# Side-chain changes in a minibinder against a Bacillus ParB/Sulfiredoxin domain-containing protein

The starting design was a 78-residue minibinder, modelled against a largely helical surface of a ParB/Sulfiredoxin domain-containing protein from Bacillus. All structures and binding outcomes here were computed, not measured, and the comparisons rest on a model's score for the interface.

Target sequence: MFDTTTNLKEFVYSDLDRFFNYASKDLTDYPKFQKLIKRYKRELWGFGSFYEETLKSYSIKDLILGMGDQCFAKQFFLGESGELGYYHLTWDIVKLKEIIQENEMIPCSFPVNDLINEALDNGVDLRNIDLERENTEPIIIADHPVAQNHYGGIIIDGNHRIAQAYKKGNRQILVYVLPAFVHMKGLLSNLDVFLFKLAYNLKIIGEGVESLNTITNEKAKKELYDTLFKIIYKI

Starting binder sequence: PEKLPEEEILELLEAKIDEIAEDLVKKGIREYSDAILIFKLKFYELFEQPFNRYGFVVDKANAQRLVNHFKEEFLKRR

The two are predicted to dock like this:
Amino acid sequence: MFDTTTNLKEFVYSDLDRFFNYASKDLTDYPKFQKLIKRYKRELWGFGSFYEETLKSYSIKDLILGMGDQCFAKQFFLGESGELGYYHLTWDIVKLKEIIQENEMIPCSFPVNDLINEALDNGVDLRNIDLERENTEPIIIADHPVAQNHYGGIIIDGNHRIAQAYKKGNRQILVYVLPAFVHMKGLLSNLDVFLFKLAYNLKIIGEGVESLNTITNEKAKKELYDTLFKIIYKI
Amino acid sequence: PEKLPEEEILELLEAKIDEIAEDLVKKGIREYSDAILIFKLKFYELFEQPFNRYGFVVDKANAQRLVNHFKEEFLKRR
Repeated sequence: MFDTTTNLKEFVYSDLDRFFNYASKDLTDYPKFQKLIKRYKRELWGFGSFYEETLKSYSIKDLILGMGDQCFAKQFFLGESGELGYYHLTWDIVKLKEIIQENEMIPCSFPVNDLINEALDNGVDLRNIDLERENTEPIIIADHPVAQNHYGGIIIDGNHRIAQAYKKGNRQILVYVLPAFVHMKGLLSNLDVFLFKLAYNLKIIGEGVESLNTITNEKAKKELYDTLFKIIYKI
Repeated sequence: PEKLPEEEILELLEAKIDEIAEDLVKKGIREYSDAILIFKLKFYELFEQPFNRYGFVVDKANAQRLVNHFKEEFLKRR
């Protein structure tokens, strides 16, 4: 029999109280951001409650059929070493390719050497690359501010193509770089979309508050504060 | 869909940066050390548009060029 609580943990593996306490630890002087963080926590608890009720209503087969056949899942650690947990984002790559084609998006050329380390971190083994397989489709990068690289993105399709190009000595590879409003359409569930927006907003608020704490000019402080509220997602 | 030259895209972005620099000065912001922190946040907003239709990705060199352009225009206007 399918355990409903175990399935909810497949999307978010976190002590939510510890995570949100950590997320708000530096917001003492910013009550509007504290209120936002409390609302984000309530919304996320609402997803947990929704999935519990949904699982009681559906069979296991119906839940599995709701997942795409060609998906990319990436785990994101919370805290410096994952001590606060982790969550997953899962993209439906077939759907994203349809969106790319429907919108006639144009790929760009990207240095293979800039991408190879992330491809390896995503689990590609250079020892197992089939150099004779031909796939010239551009790779897909999802724009995400939590990415720790200079291009601000996550490789969500084509990790093996990058590794193959690297072993062949190719210097360049074609890439679709999808902005957030595009690649969110490929996220597997409304929980995934919420988690992406949450991670984005927490990153922007955290960086913005660090900047606010260094500014003494009141006009500059007000402008930065107003800009933060303009650029975060409404969730 | 027609691909714009990279230089033409950068010039369009620089024109938007001119608008940002002018707006910050009009709002009474005078110190570059403050202006750059605000500009970095607005930089995210510049790239929320579907600019990938132009085959353009802001790499490190292009990002530095755009930041340098902002610095020059802000200092000129303040």

The binder's second helix supplied most of the interface, laying Leu37, Ile38, Leu41 and Tyr44 against a hydrophobic stretch that included target Ile204, Ile215, Leu224, Leu228 and Ile231. Binder Lys27 and Lys42 formed salt bridges with target Glu223, while Val57 reached from a loop to a separate patch. Throughout, residues numbered above 78 belong to the target and the rest to the binder. Each design was compared with its parent, the best design up to that point.

## 1. Tyr44 to Ile and Asn52 to Asp

Changing Tyr44 to Ile and Asn52 to Asp, both in the second helix, left predicted affinity about the same, and neither was kept. Tyr44 had rested on target Ile204, whereas Ile44 only grazed Tyr200, Ile204 and Ile231. Position 52 traded a faint contact with target Pro179 for one with Phe181. The binder also shifted, gaining a salt bridge from Lys3 to target Glu104 and packing at Asn103 and Phe181, but losing Val57's original contacts. Gains and losses may have cancelled.

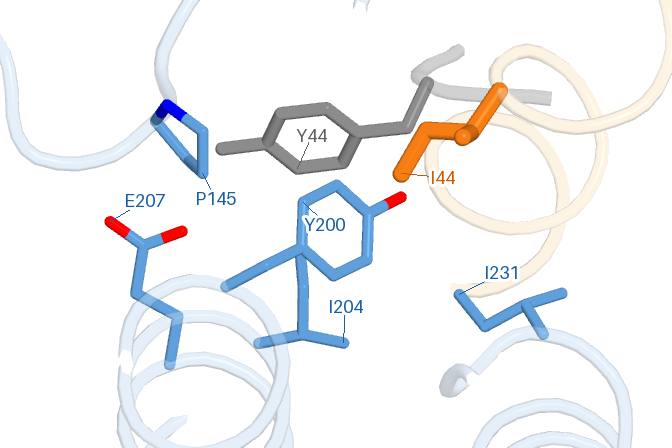
Tyr44 to Ile near target Tyr200, Ile204 and Ile231, with the old side chain gray, the new one orange and target residues blue. The close-ups each come from a single predicted structure, whose polar contacts are dashed; the discussion ignores those that don't recur across predictions.

## 2. Leu37 to Trp

Replacing Leu37 with Trp was predicted to be severely damaging, so the parent stood. Leucine had fitted against target Ser211 and Ile215; with tryptophan, the binder could not be placed reliably. The indole ring was probably too bulky for this site.

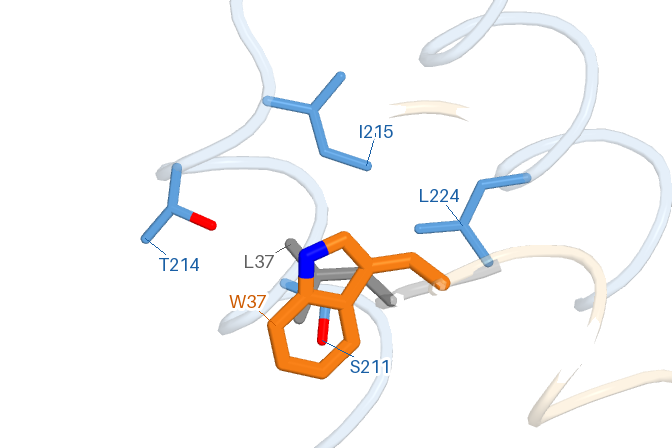
Leu37 to Trp beside target Ser211, Thr214, Ile215 and Leu224.

## 3. Ile38 to Leu

Predicted affinity decreased sharply when Ile38 became Leu, and the change was dropped. Isoleucine had nestled against target Ala220, Glu223 and Leu224, but the variant had no dependable binding arrangement. Because the two side chains are isomers, shape probably mattered here beyond hydrophobicity alone.

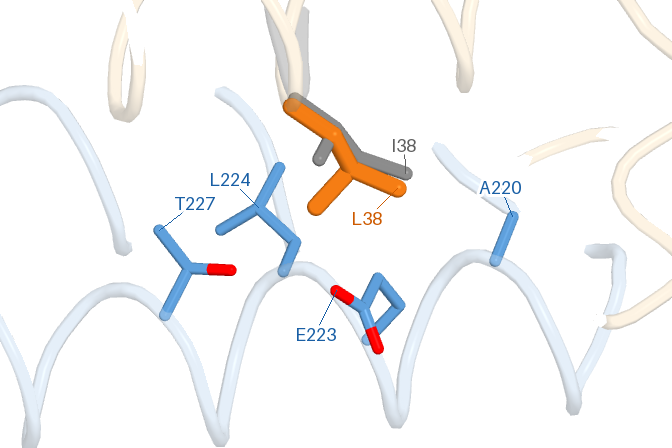
Ile38 to Leu, laid onto the parent's pose, near target Ala220, Glu223 and Leu224.

## 4. Phe47 to Glu

The predicted effect of Phe47 to Glu was positive, and this design became the parent. On the second helix, Phe47 had made no consistent target contact, while Glu47 brushed target Phe181. Neighbouring Glu48 now packed against that ring, and Val57 lost target Phe110. A polar residue may have suited this peripheral position better than an unengaged aromatic one.

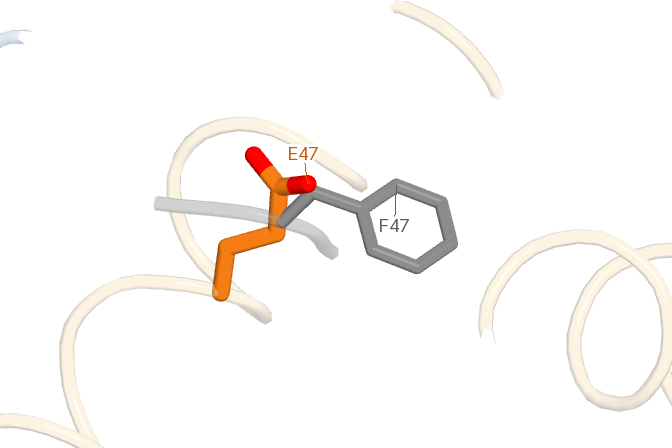
Phe47 to Glu, with no target residue near enough to be drawn.

## 5. Glu45 to Ile

The design changing Glu45 to Ile was far inferior by the score and was set aside. In the parent, this second-helix glutamate lay against target Lys230 and Ile231 and formed a salt bridge with the lysine. With isoleucine, the binder's placement became uncertain, plausibly because the charge pair was gone.

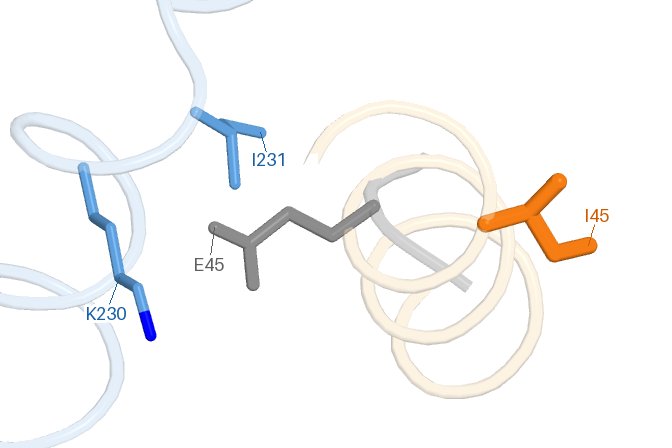
Glu45 to Ile, superimposed on the parent's pose, beside target Lys230 and Ile231.

## 6. Ile38 to Val and Val57 to Ala

Together, Ile38 to Val and Val57 to Ala had a negative predicted effect and were not retained. The shorter Val38 kept target Glu223 and Leu224 but no longer reached Ala220. Ala57 met target Pro179 as valine had, and binder Lys42 gained packing against Glu223. Reduced packing at position 38 is a plausible cause, although the two changes were not separated.

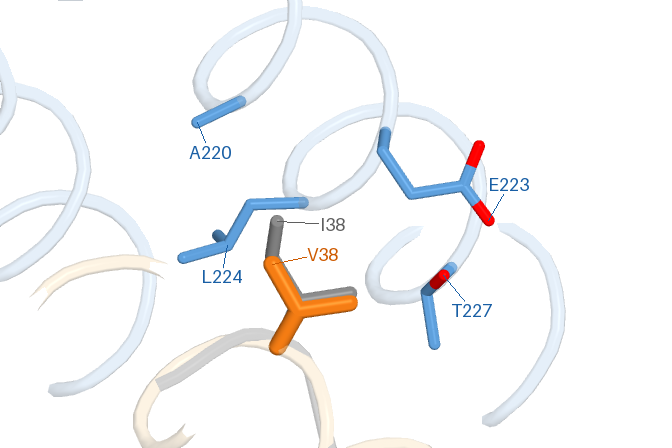
Ile38 to Val among target Ala220, Glu223, Leu224 and Thr227.

## 7. Tyr44 to Leu

Predicted affinity increased with Tyr44 to Leu, which was carried forward. In the parent, tyrosine pressed against target Tyr200, Ile204 and Ile231; leucine touched them only lightly. Binder Val57 gained target Met105, while Glu45 lost its packing against Lys230. These contacts do not readily explain the improvement.

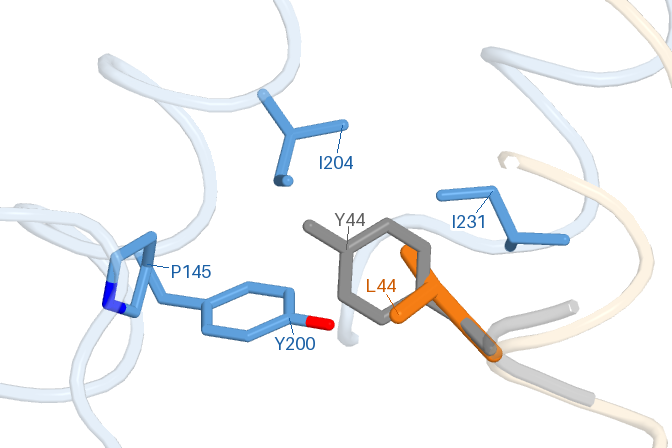
Tyr44 to Leu near target Tyr200, Ile204 and Ile231.

## 8. Leu41 to Tyr and Pro50 to Ala

Combining Leu41 to Tyr with Pro50 to Ala was predicted to be advantageous, and both entered the parent. Tyr41 preserved leucine's contacts with target Leu224, Leu228 and Ile231, exchanged Thr227 for Ile204, and hydrogen-bonded to the Gly208 backbone. Binder Glu47 also settled against target Phe181. Position 50 had no lasting target contact in either form, but removing proline may have steadied the second helix. Either change could have contributed.

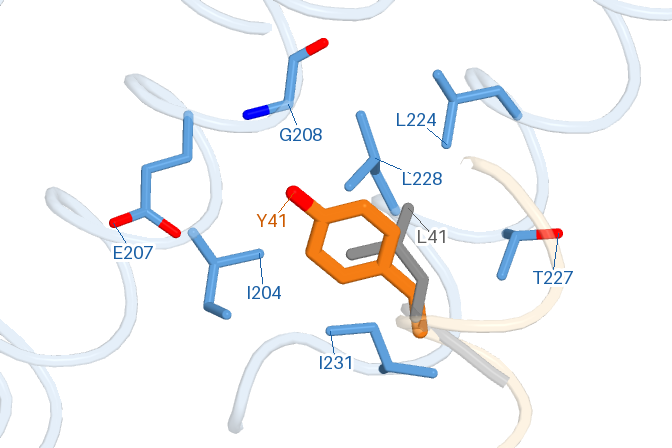
Leu41 to Tyr among target Ile204, Gly208, Leu224, Leu228 and Ile231.

## 9. Lys27 to Tyr

Lys27 to Tyr, in the first helix, was predicted to be tolerated but brought no gain and was not adopted. Tyrosine gave up the salt bridge to target Glu223 and lay against Lys219 and Glu223. Binder Asp23 also no longer sat near the like-charged Glu223, which may have helped offset the loss.

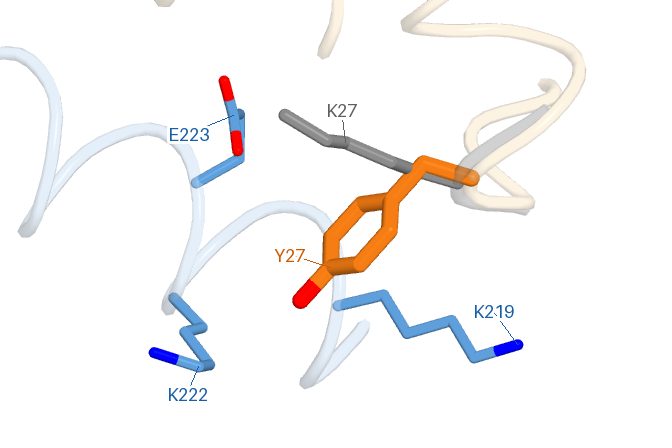
Lys27 to Tyr beside target Lys219, Lys222 and Glu223.

## 10. Val57 to Ile

The predicted effect of Val57 to Ile was neutral, leaving the parent in place. Both loop residues rested on target Met105 and Pro179, so the extra carbon found no new partner. Binder Tyr41 lost its hydrogen bond to target Gly208, suggesting that this bond was not essential.

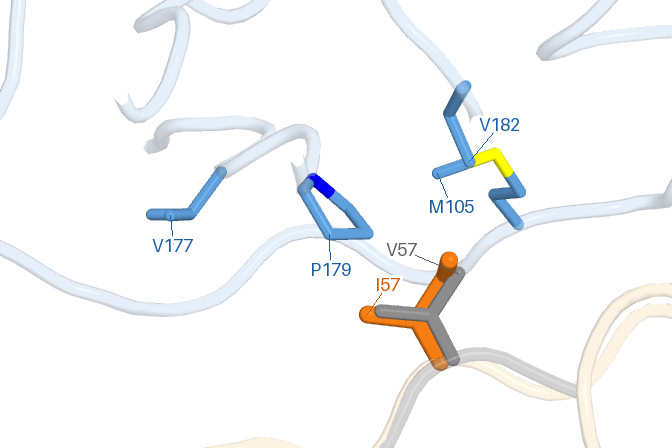
Val57 to Ile near target Met105, Val177, Pro179 and Val182.

## 11. Phe51 to Tyr

With Phe51 changed to Tyr, the design was about level by the score, and phenylalanine stayed. Either ring reached from the second helix to target Asn103, Phe181 and Val182. Tyrosine added a hydrogen bond to Asn103 and contact with Lys185, perhaps only repaying the cost of taking its hydroxyl out of water.

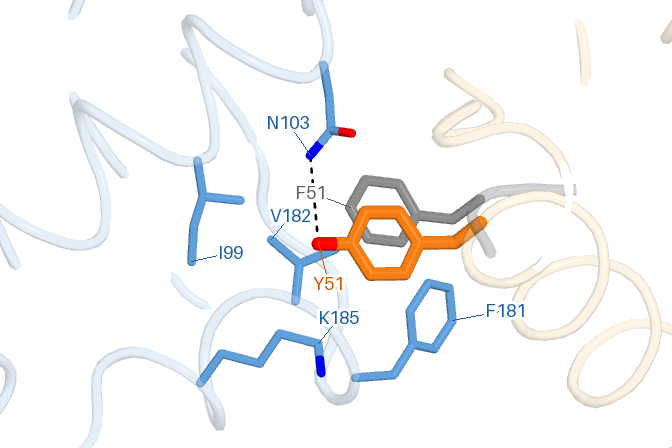
Phe51 to Tyr among target Asn103, Phe181, Val182 and Lys185.

## 12. Leu37 to Val

Shortening Leu37 to Val hardly altered predicted affinity, and the parent was kept. Where leucine had packed against target Ser211 and Ile215, valine merely skimmed these and Leu224. Close packing here apparently contributed little.

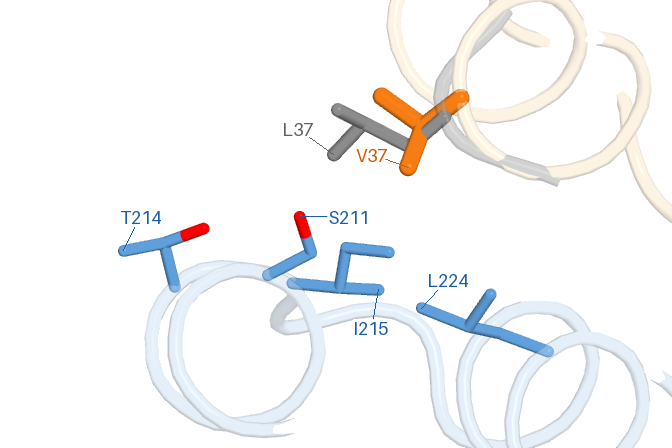
Leu37 to Val beside target Ser211, Ile215 and Leu224.

## 13. Lys42 to Tyr and Val57 to Phe

Pairing Lys42 to Tyr with Val57 to Phe gave a design inferior by the score, which was discarded. Tyr42 offered target Glu223 a hydrogen bond in place of lysine's packing and salt bridge. Phe57 kept target Pro179 but exchanged Met105 for Val177. Binder Glu45 also lost its salt bridge to Lys230, and Glu47 its packing against Phe181. Weaker charge pairing, added bulk in the loop, or both could have been responsible.

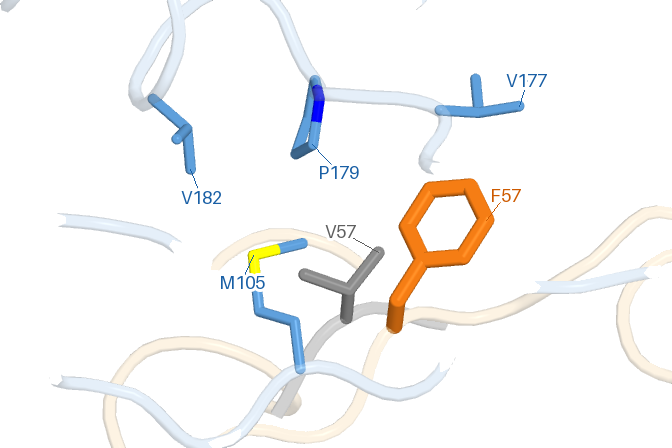
Val57 to Phe near target Met105, Val177 and Pro179.

## 14. Leu37 to Glu

Leu37 to Glu was predicted to be tolerated, without displacing the parent. A hydrogen bond to target Ser211 replaced leucine's packing against Ser211 and Ile215. Taken with valine and tryptophan, this suggested a position more sensitive to bulk than to polarity.

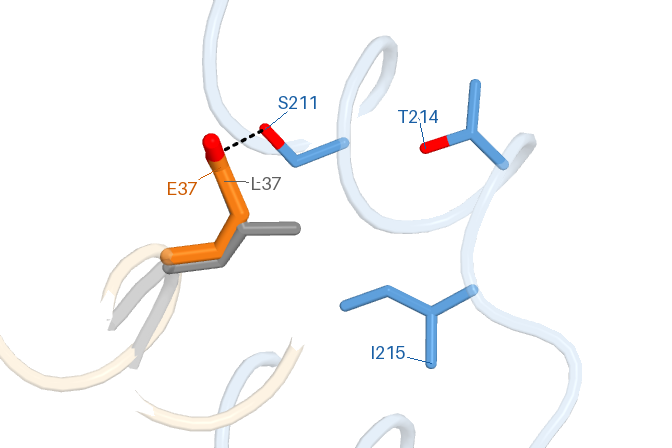
Leu37 to Glu beside target Ser211, Thr214 and Ile215.

## 15. Tyr41 to Leu and Leu44 to Met

Predicted affinity held about steady with Tyr41 to Leu and Leu44 to Met, and neither was carried forward. Leu41 lost target Ile204 and the Gly208 hydrogen bond but regained Thr227. Met44 sat more firmly on target Tyr200 and Ile231 than leucine had, while binder Leu37 lost Ser211. Methionine may have compensated for the missing ring, or tyrosine may have offered little over leucine.

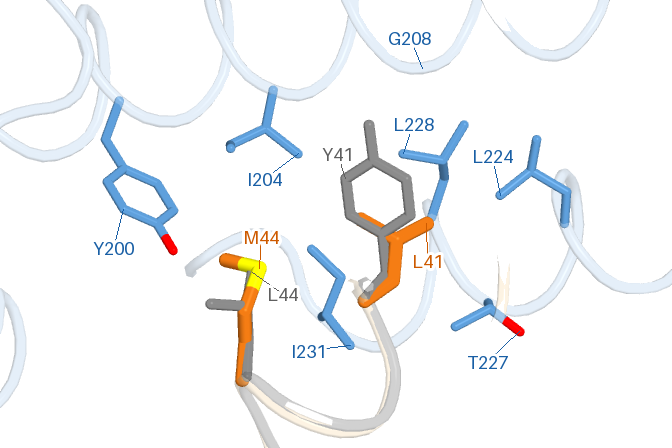
Tyr41 to Leu and Leu44 to Met among target Tyr200, Ile204, Gly208, Thr227 and Ile231.

## 16. Lys3 to Tyr

Changing Lys3 to Tyr had no clear predicted effect, so the parent remained. This loop lysine had formed a salt bridge with target Glu104, whereas tyrosine found no stable partner. That peripheral charge pair appeared dispensable.

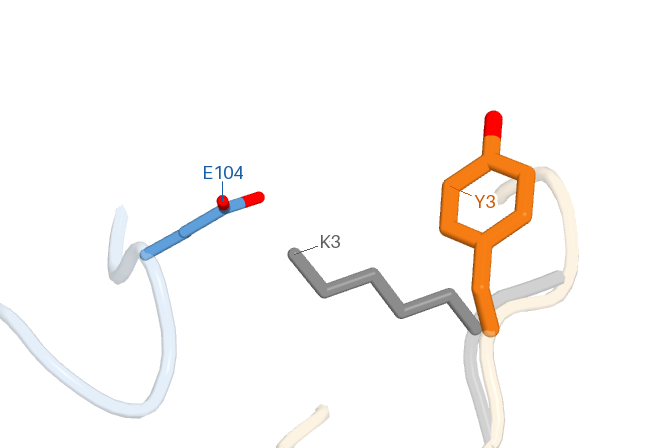
Lys3 to Tyr near target Glu104.

## What the predictions favor

The best design was design 8, far superior to the start by the score. It carried Leu41 to Tyr, Tyr44 to Leu, Phe47 to Glu and Pro50 to Ala.

Final binder sequence: PEKLPEEEILELLEAKIDEIAEDLVKKGIREYSDAILIFKYKFLELEEQAFNRYGFVVDKANAQRLVNHFKEEFLKRR

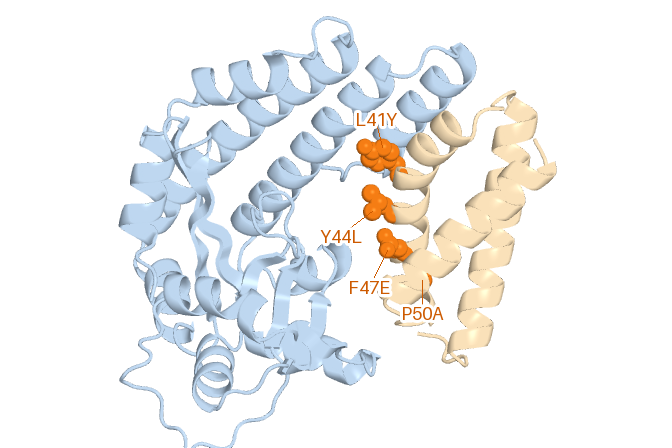
The final complex, with the target pale blue, the binder pale orange and side chains that differ from the start as orange spheres.

The predictions favor a binder helix that covers the target's hydrophobic surface around Leu224, with isoleucine at position 38 and a sizeable residue at 41: tyrosine, or leucine when paired with Met44. They prefer leucine to tyrosine at 44 and glutamate to phenylalanine at 47, and alanine may help at 50. Around this core, they favor retaining Glu45 opposite target Lys230 and, less certainly, Lys42 opposite Glu223. An aromatic ring at 51 and valine or isoleucine at 57 cover the patch around target Pro179 and Phe181.

Binder positions 3 and 27 appear permissive, as does 37 within a size limit. The clearest changes to avoid are tryptophan at 37, leucine at 38 and isoleucine at 45.